# A minibinder against a carboxypeptidase-like regulatory domain

The target was a carboxypeptidase-like regulatory domain-containing protein from Sedimentibacter.

Target sequence: MYNWNFPYLKYNYVNTCNALPETDSIIQPGFLDVIVFNEHMVPMENAVVTILILDRFTGEAPIQFGLTDAEGKSPHFSVPTTYVISNLTGQNINFTTYNVRVEYVGYYSAQTNNVRFYPGITTILTYPMNPIPIKIPGVNLEQIVNLPKPKFD

Starting binder: SPPDVERRIDVRRLSPDELRRIIEEAAAAVRGGIDVVLILAVDDLDKKDLVIRFVLQRGLNASIDYAGGEIDVPPPNSKGSPARFRIRLRLRLQ

Structure prediction before any mutation:
Amino acid sequence: MYNWNFPYLKYNYVNTCNALPETDSIIQPGFLDVIVFNEHMVPMENAVVTILILDRFTGEAPIQFGLTDAEGKSPHFSVPTTYVISNLTGQNINFTTYNVRVEYVGYYSAQTNNVRFYPGITTILTYPMNPIPIKIPGVNLEQIVNLPKPKFD
Amino acid sequence: SPPDVERRIDVRRLSPDELRRIIEEAAAAVRGGIDVVLILAVDDLDKKDLVIRFVLQRGLNASIDYAGGEIDVPPPNSKGSPARFRIRLRLRLQ
Repeated sequence: MYNWNFPYLKYNYVNTCNALPETDSIIQPGFLDVIVFNEHMVPMENAVVTILILDRFTGEAPIQFGLTDAEGKSPHFSVPTTYVISNLTGQNINFTTYNVRVEYVGYYSAQTNNVRFYPGITTILTYPMNPIPIKIPGVNLEQIVNLPKPKFD
Repeated sequence: SPPDVERRIDVRRLSPDELRRIIEEAAAAVRGGIDVVLILAVDDLDKKDLVIRFVLQRGLNASIDYAGGEIDVPPPNSKGSPARFRIRLRLRLQ
């Protein structure tokens, strides 16, 4: 029970949906935009935005990352999501959950867990980053927001 | 650039039938060039999924906007209901 190779490798989205079982699931992209500001509401350039999956055996694993630009905006990320055909008839849709982390030197890292991504929908996360006090090195430097876990499965 | 024109609708207490009608009205507004923001509770995942379903059925382009400047980072193991986690679901013209 070790390495499960997830199909979420960087750029793994590129129409890698092989023949699926009788559930008629199709992998389609959902999208993520991240906006990062400092404590003065000034955009933060070169913040590191990482999209992660939770592997039950190895913990979190990164699948994509990018840097914010001069306006504090990440690249327009595209992540795999599952699209259930029955959702075309007005039934519930599937989604895929990822974690998102933002890092910048001198600031607490910020992480949002259980972010739901839906086919064709852009999710926008905005991060007001908090600076680490200069005289407190070596403490836990993460700030984590847990969104509600999925009710099914 | 000028601020976007938007219409905000609080859907937290609407039934599924009321929500369907609101989405139909929102689609007309979006075609008229007005962004529509639906305000949902962050923990009402059933209503969020229902809104997404209605949006997809109508071929609308939408985004889910977590208002980041209003998100508090809770302490570890905090068990509060964060009213400050309001999800803005934006509908955009395709």

Nothing was measured at the bench, and all structures and binding effects here are computed.

## Helix 2 and the neighboring strand

The first mutant combined I52->S and R53->M in the binder's helix 2. I52 had packed against target Y118 and I121, while R53 only grazed target N87 and N92. So altered, the binder was predicted to bind less readily than the starting design, which remained the incumbent. No reliable pose emerged, but serine probably left that hydrophobic patch uncovered.

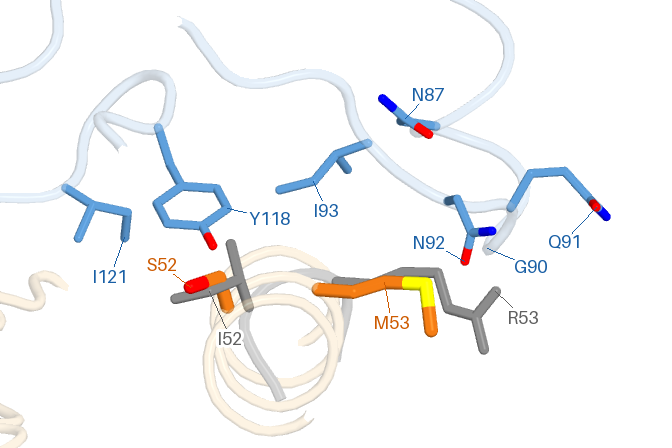
I52->S and R53->M laid onto the earlier pose near target N92, Y118 and I121, with old side chains gray, new ones orange and target residues blue. Throughout, dashed lines are the polar contacts of just the one model drawn; only those that persist from model to model count as bonds in the text.

Next came I52->D with L56->R, replacing the same isoleucine and a leucine that rested on target I93. With these applied, predicted binding went down sharply. The model could not place the binder with confidence, plausibly because burying charges against nonpolar surface is costly.

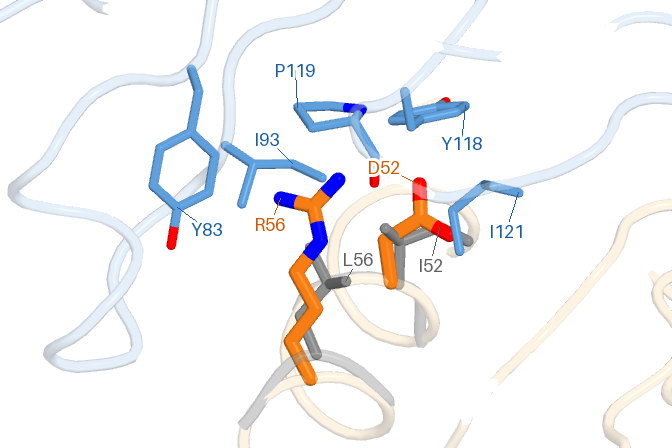
I52->D and L56->R laid onto the earlier pose beside target I93, Y118 and I121.

R53->I was paired with I64->T. Unlike the peripheral R53, I64 in strand 3 packed on target Y118 and I121 and made backbone hydrogen bonds to target T122 and I124. As a result of the pair, computed affinity decreased greatly, and the pose became uncertain. Threonine suits a strand, but probably offered too little hydrocarbon here.

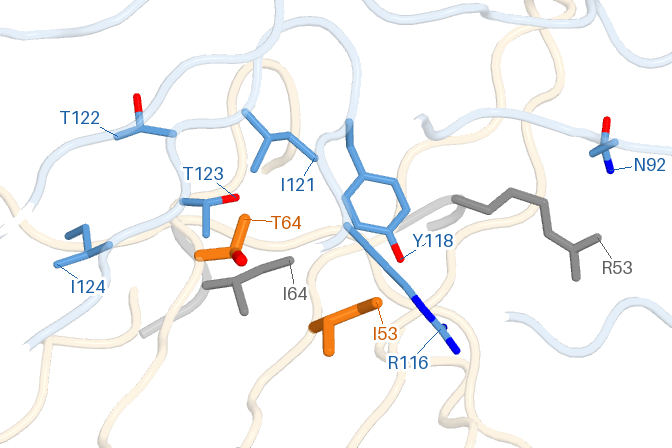
R53->I and I64->T with target N92, Y118, I121, T122 and I124.

D49->L and I64->N changed that strand residue along with an aspartate that formed a salt bridge to target R116 and a hydrogen bond to target Y118. The model expected binding to fall steeply and found no convincing arrangement. Either mutation could have been responsible, since leucine cannot make those polar bonds and asparagine is a poor partner for nonpolar packing.

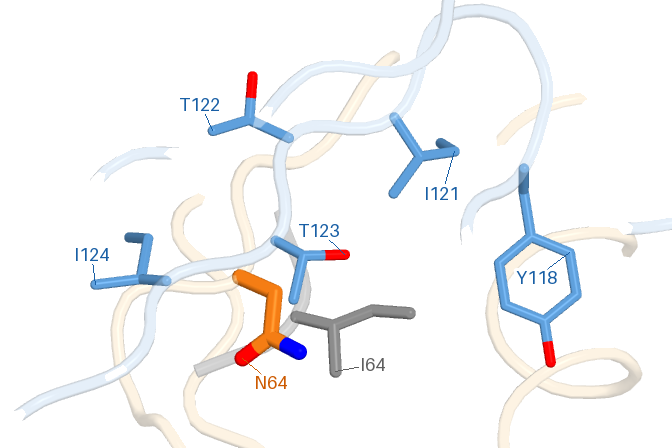
I64->N laid onto the earlier pose near target Y118, I121, T122 and I124.

D49->N and R53->Y again replaced the partner of target R116 and the lightly engaged arginine. According to the model, they decreased binding greatly, leaving no trustworthy pose. Asparagine keeps aspartate's shape without its charge, so the salt bridge may have mattered, although the tyrosine could also have interfered.

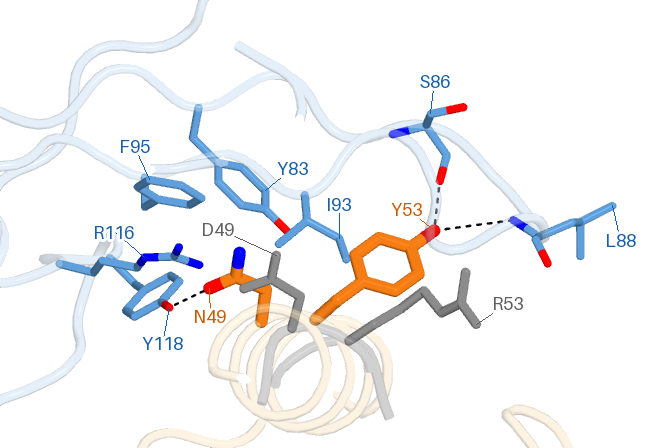
D49->N and R53->Y with target I93, F95, R116 and Y118.

I52->K and R53->L returned to the residue covering target Y118 and I121 and its peripheral neighbor. When introduced, they severely impaired predicted binding. The complex was too uncertain to read, but lysine likely brought an unwelcome charge to the hydrophobic patch.

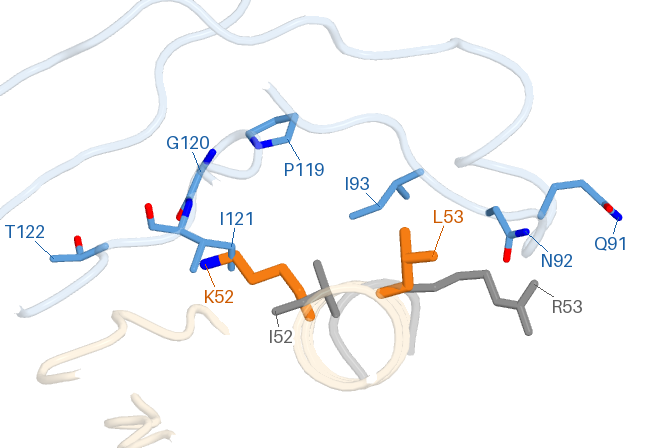
I52->K and R53->L laid onto the earlier pose near target N92, I93 and I121.

## Strand 3 and the loop beyond it

S63->Y and V73->M enlarged a strand residue touching target T122 and a loop residue lying on target Q143 and V145. Carrying both, the binder was predicted to bind less readily. Y63 added packing on target I124, M73 reached target A110, and hydrogen bonds appeared to the backbone of target N92 and G120. These added contacts did not explain the decline.

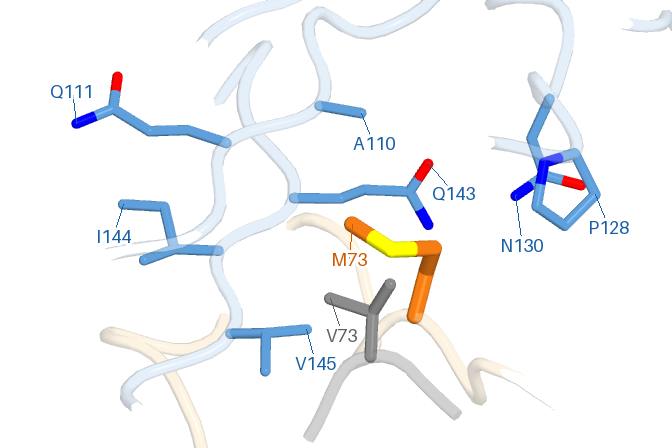
V73->M with target A110, Q143 and V145.

I52->M came with Y66->W. Besides the isoleucine on target Y118 and I121, this replaced a tyrosine that packed on target T123, L125 and L147 and bonded through its backbone to target I124. With the pair applied, modelled binding went far down, and no dependable pose remained. Both replacements were hydrophobic, suggesting that shape mattered at one site or both.

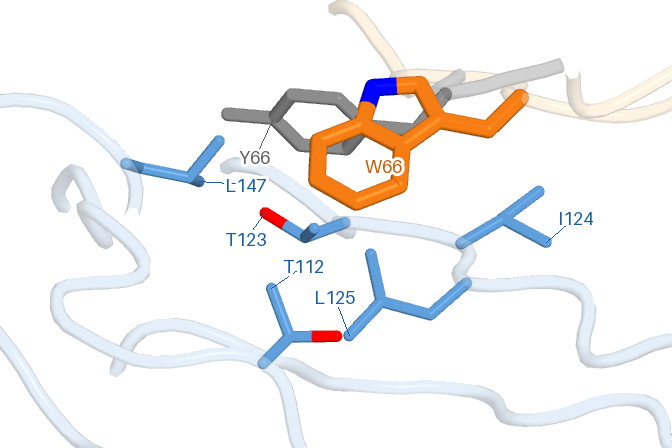
Y66->W with target T123, I124, L125 and L147.

L56->S and S63->K altered the contacts with target I93 and T122, respectively. As a result, predicted affinity dropped heavily, with the binder's position unresolved. Losing the leucine's nonpolar cover was a plausible cause, though the lysine may have contributed.

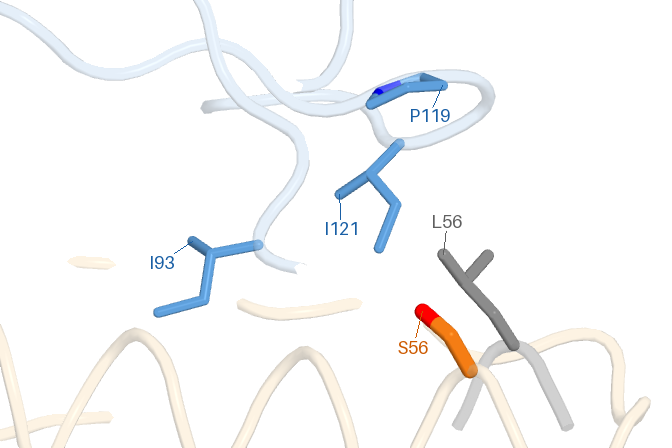
L56->S with target I93, P119 and I121.

## The margins of the interface

N61->S and R86->M involved an asparagine in strand 3 that brushed target G120 and an arginine in strand 4 with no persistent target contact. For this pair, the model expected binding to rise substantially, and the mutant became the incumbent.

S61 lightly touched target G120 and I121, and M86 still made no lasting contact, but the binder shifted. Its D46 gained a salt bridge to target R116, L56 reached target I121, and F85 met target P148. Binder Y66 lost its packing on target T123 and its backbone bond to target I124. The benefit probably came from this reseating, and neither mutation could be credited alone.

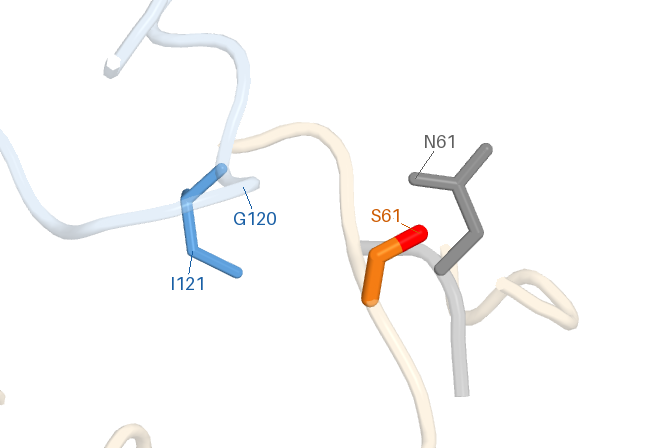
N61->S with target G120 and I121.

On this new background, L56->R and R84->L replaced the leucine now spanning target I93 and I121 and a loop arginine that skimmed target P148. According to the model, binding decreased greatly. R56 hydrogen-bonded to the backbone of target P119 and kept I121 but left I93, while L84 had no stable contact. The pose moved, breaking binder A62's backbone bond to target T122. As with the earlier mutations at 56, a polar side chain seemed a poor substitute for leucine.

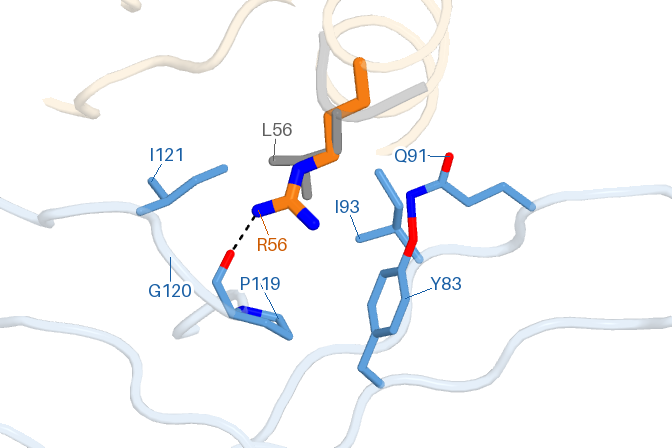
L56->R with target I93, P119 and I121.

K48->Q and S63->T changed a helix lysine packed on target Y118 and a serine now only just touching target T122 and I124. When introduced, they improved predicted binding, and this mutant took over as incumbent.

Q48 both packed on target Y118 and hydrogen-bonded to it, and T63 packed on target I124. In the adjusted pose, binder L45 reached target L147, S61 bonded to the backbone of target G120, and Y66 regained target T123, although L56 left target I121 and F85 left target P148. Removing a positive charge near target R116 may have helped, as may threonine's compact, strand-favoring shape.

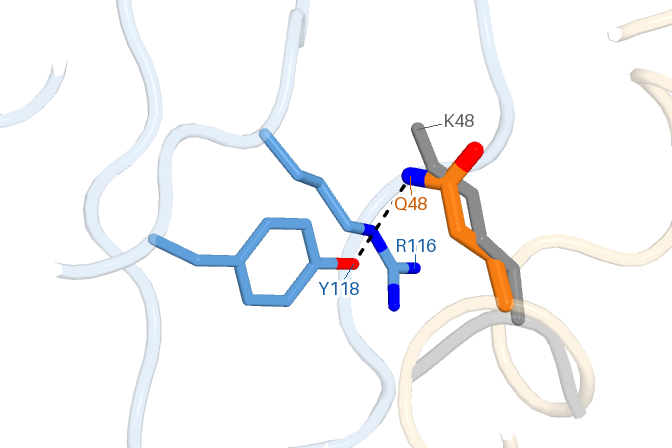
K48->Q with target R116 and Y118.

## Around target R116, Y118 and I121

Q48->R and I64->L replaced the incumbent's glutamine on target Y118 and its isoleucine on target Y118 and I121. Thus modified, the binder was predicted to bind far less readily. R48 kept the hydrogen bond but put a positive charge close to target R116. L64 preserved the backbone pairing yet lost both packing contacts as the pose shifted. Charge repulsion and altered side-chain branching were both likely costs.

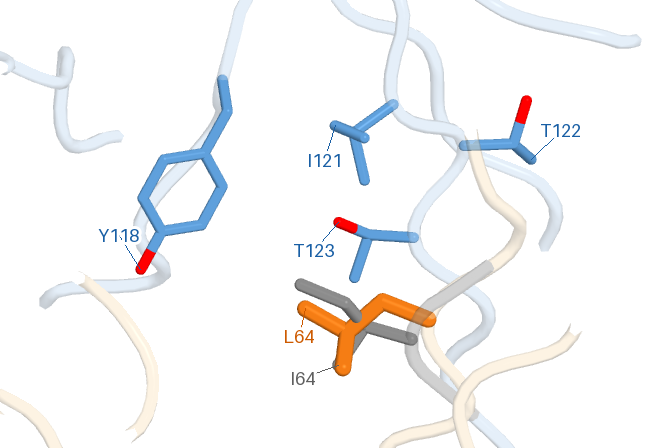
I64->L with target Y118, I121, T122 and T123.

L45->M and D65->F changed a leucine lying on target R116, L147 and P148 and an aspartate against target I124. With these applied, computed binding went down. M45 gained a backbone hydrogen bond to target R116 but lost L147, and F65 extended to target T126. The binder moved, and its V73 left target Q143. The added aromatic contact apparently did not offset the packing lost.

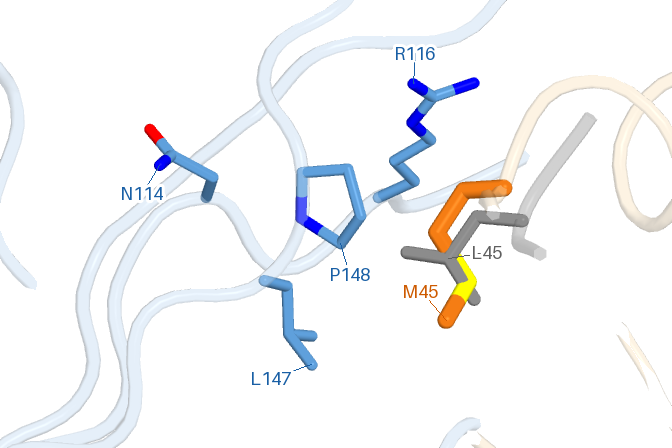
L45->M with target R116, L147 and P148.

R53->K and A62->I involved residues with only glancing contacts, R53 to target I93 and A62 to target I121 and T122. As a result of the pair, predicted affinity decreased markedly. K53 stayed peripheral and I62 packed on target I121, but the pose changed. Binder L45 lost target L147, Q48 stopped packing on target Y118, and S61 lost its bond to target G120. The bulkier residue at 62 may have levered the binder out of place.

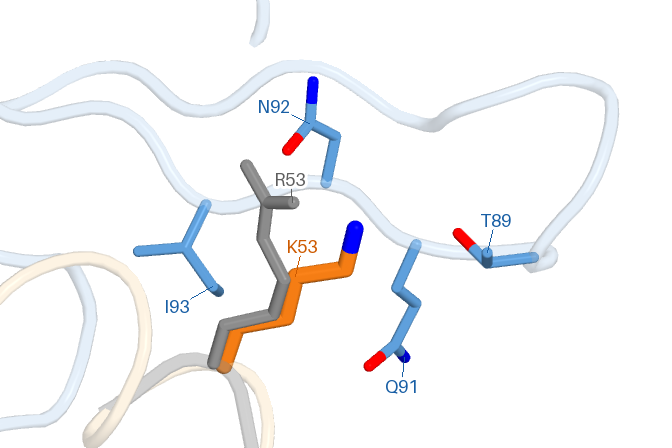
R53->K with target N92 and I93.

D49->Q and I52->V altered the aspartate that engaged target F95, R116 and Y118 and the isoleucine on target Y118 and I121. The model expected binding to fall a long way. V52 kept both partners. Q49 still packed on target Y118 and bonded to the backbone of target I93, but the salt bridge and the hydrogen bond to Y118 were gone. Binder D46 also lost its bridge to target R116. As with leucine and asparagine at 49, the missing negative charge was the likeliest explanation.

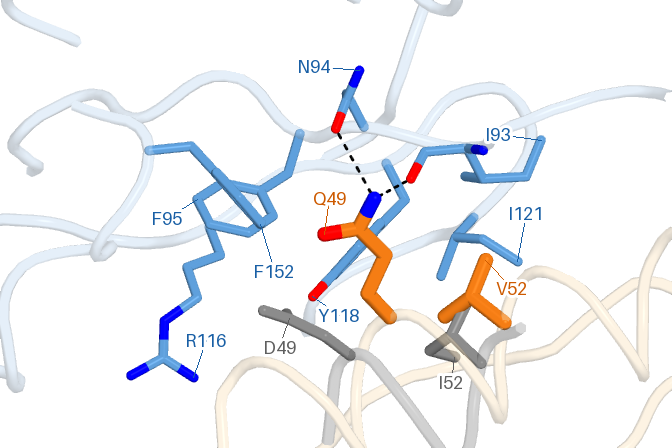
D49->Q and I52->V with target I93, F95, R116, Y118 and I121.

## The whole interface

The best design carried K48->Q, N61->S, S63->T and R86->M. It had a confidently modelled interface and was predicted to bind far better than the start.

Final binder: SPPDVERRIDVRRLSPDELRRIIEEAAAAVRGGIDVVLILAVDDLDKQDLVIRFVLQRGLSATIDYAGGEIDVPPPNSKGSPARFMIRLRLRLQ

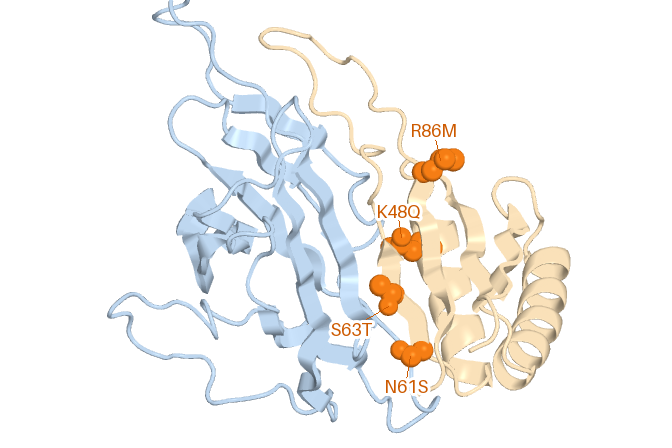
The final complex, with the target pale blue, the binder pale orange and side chains that differ from the start as orange spheres.

Because mutations came in pairs, the preferences at individual positions remain inferences. The predictions favored acidic residues at binder 46 and 49 facing target R116, with D46 also reaching target K151, and a neutral hydrogen-bonding glutamine at 48 against target Y118.

They also favored closely fitted hydrophobic side chains: isoleucines at binder 52 and 64 over target Y118 and I121, leucine at 56 on target I93, leucine at 45 by target L147 and P148, and tyrosine at 66 on target T123, L125 and L147. Strand 3 paired through its backbone with target T122 and I124, and did best with small residues at 61 to 63.

The predictions argued against neutralizing binder D49, placing positive charge near target R116, or putting polar residues at binder 52, 56 or 64. Even conservative hydrophobic swaps at 52 and 64 appeared only in poorer mutants, and added bulk often gained a local contact while predicted binding fell.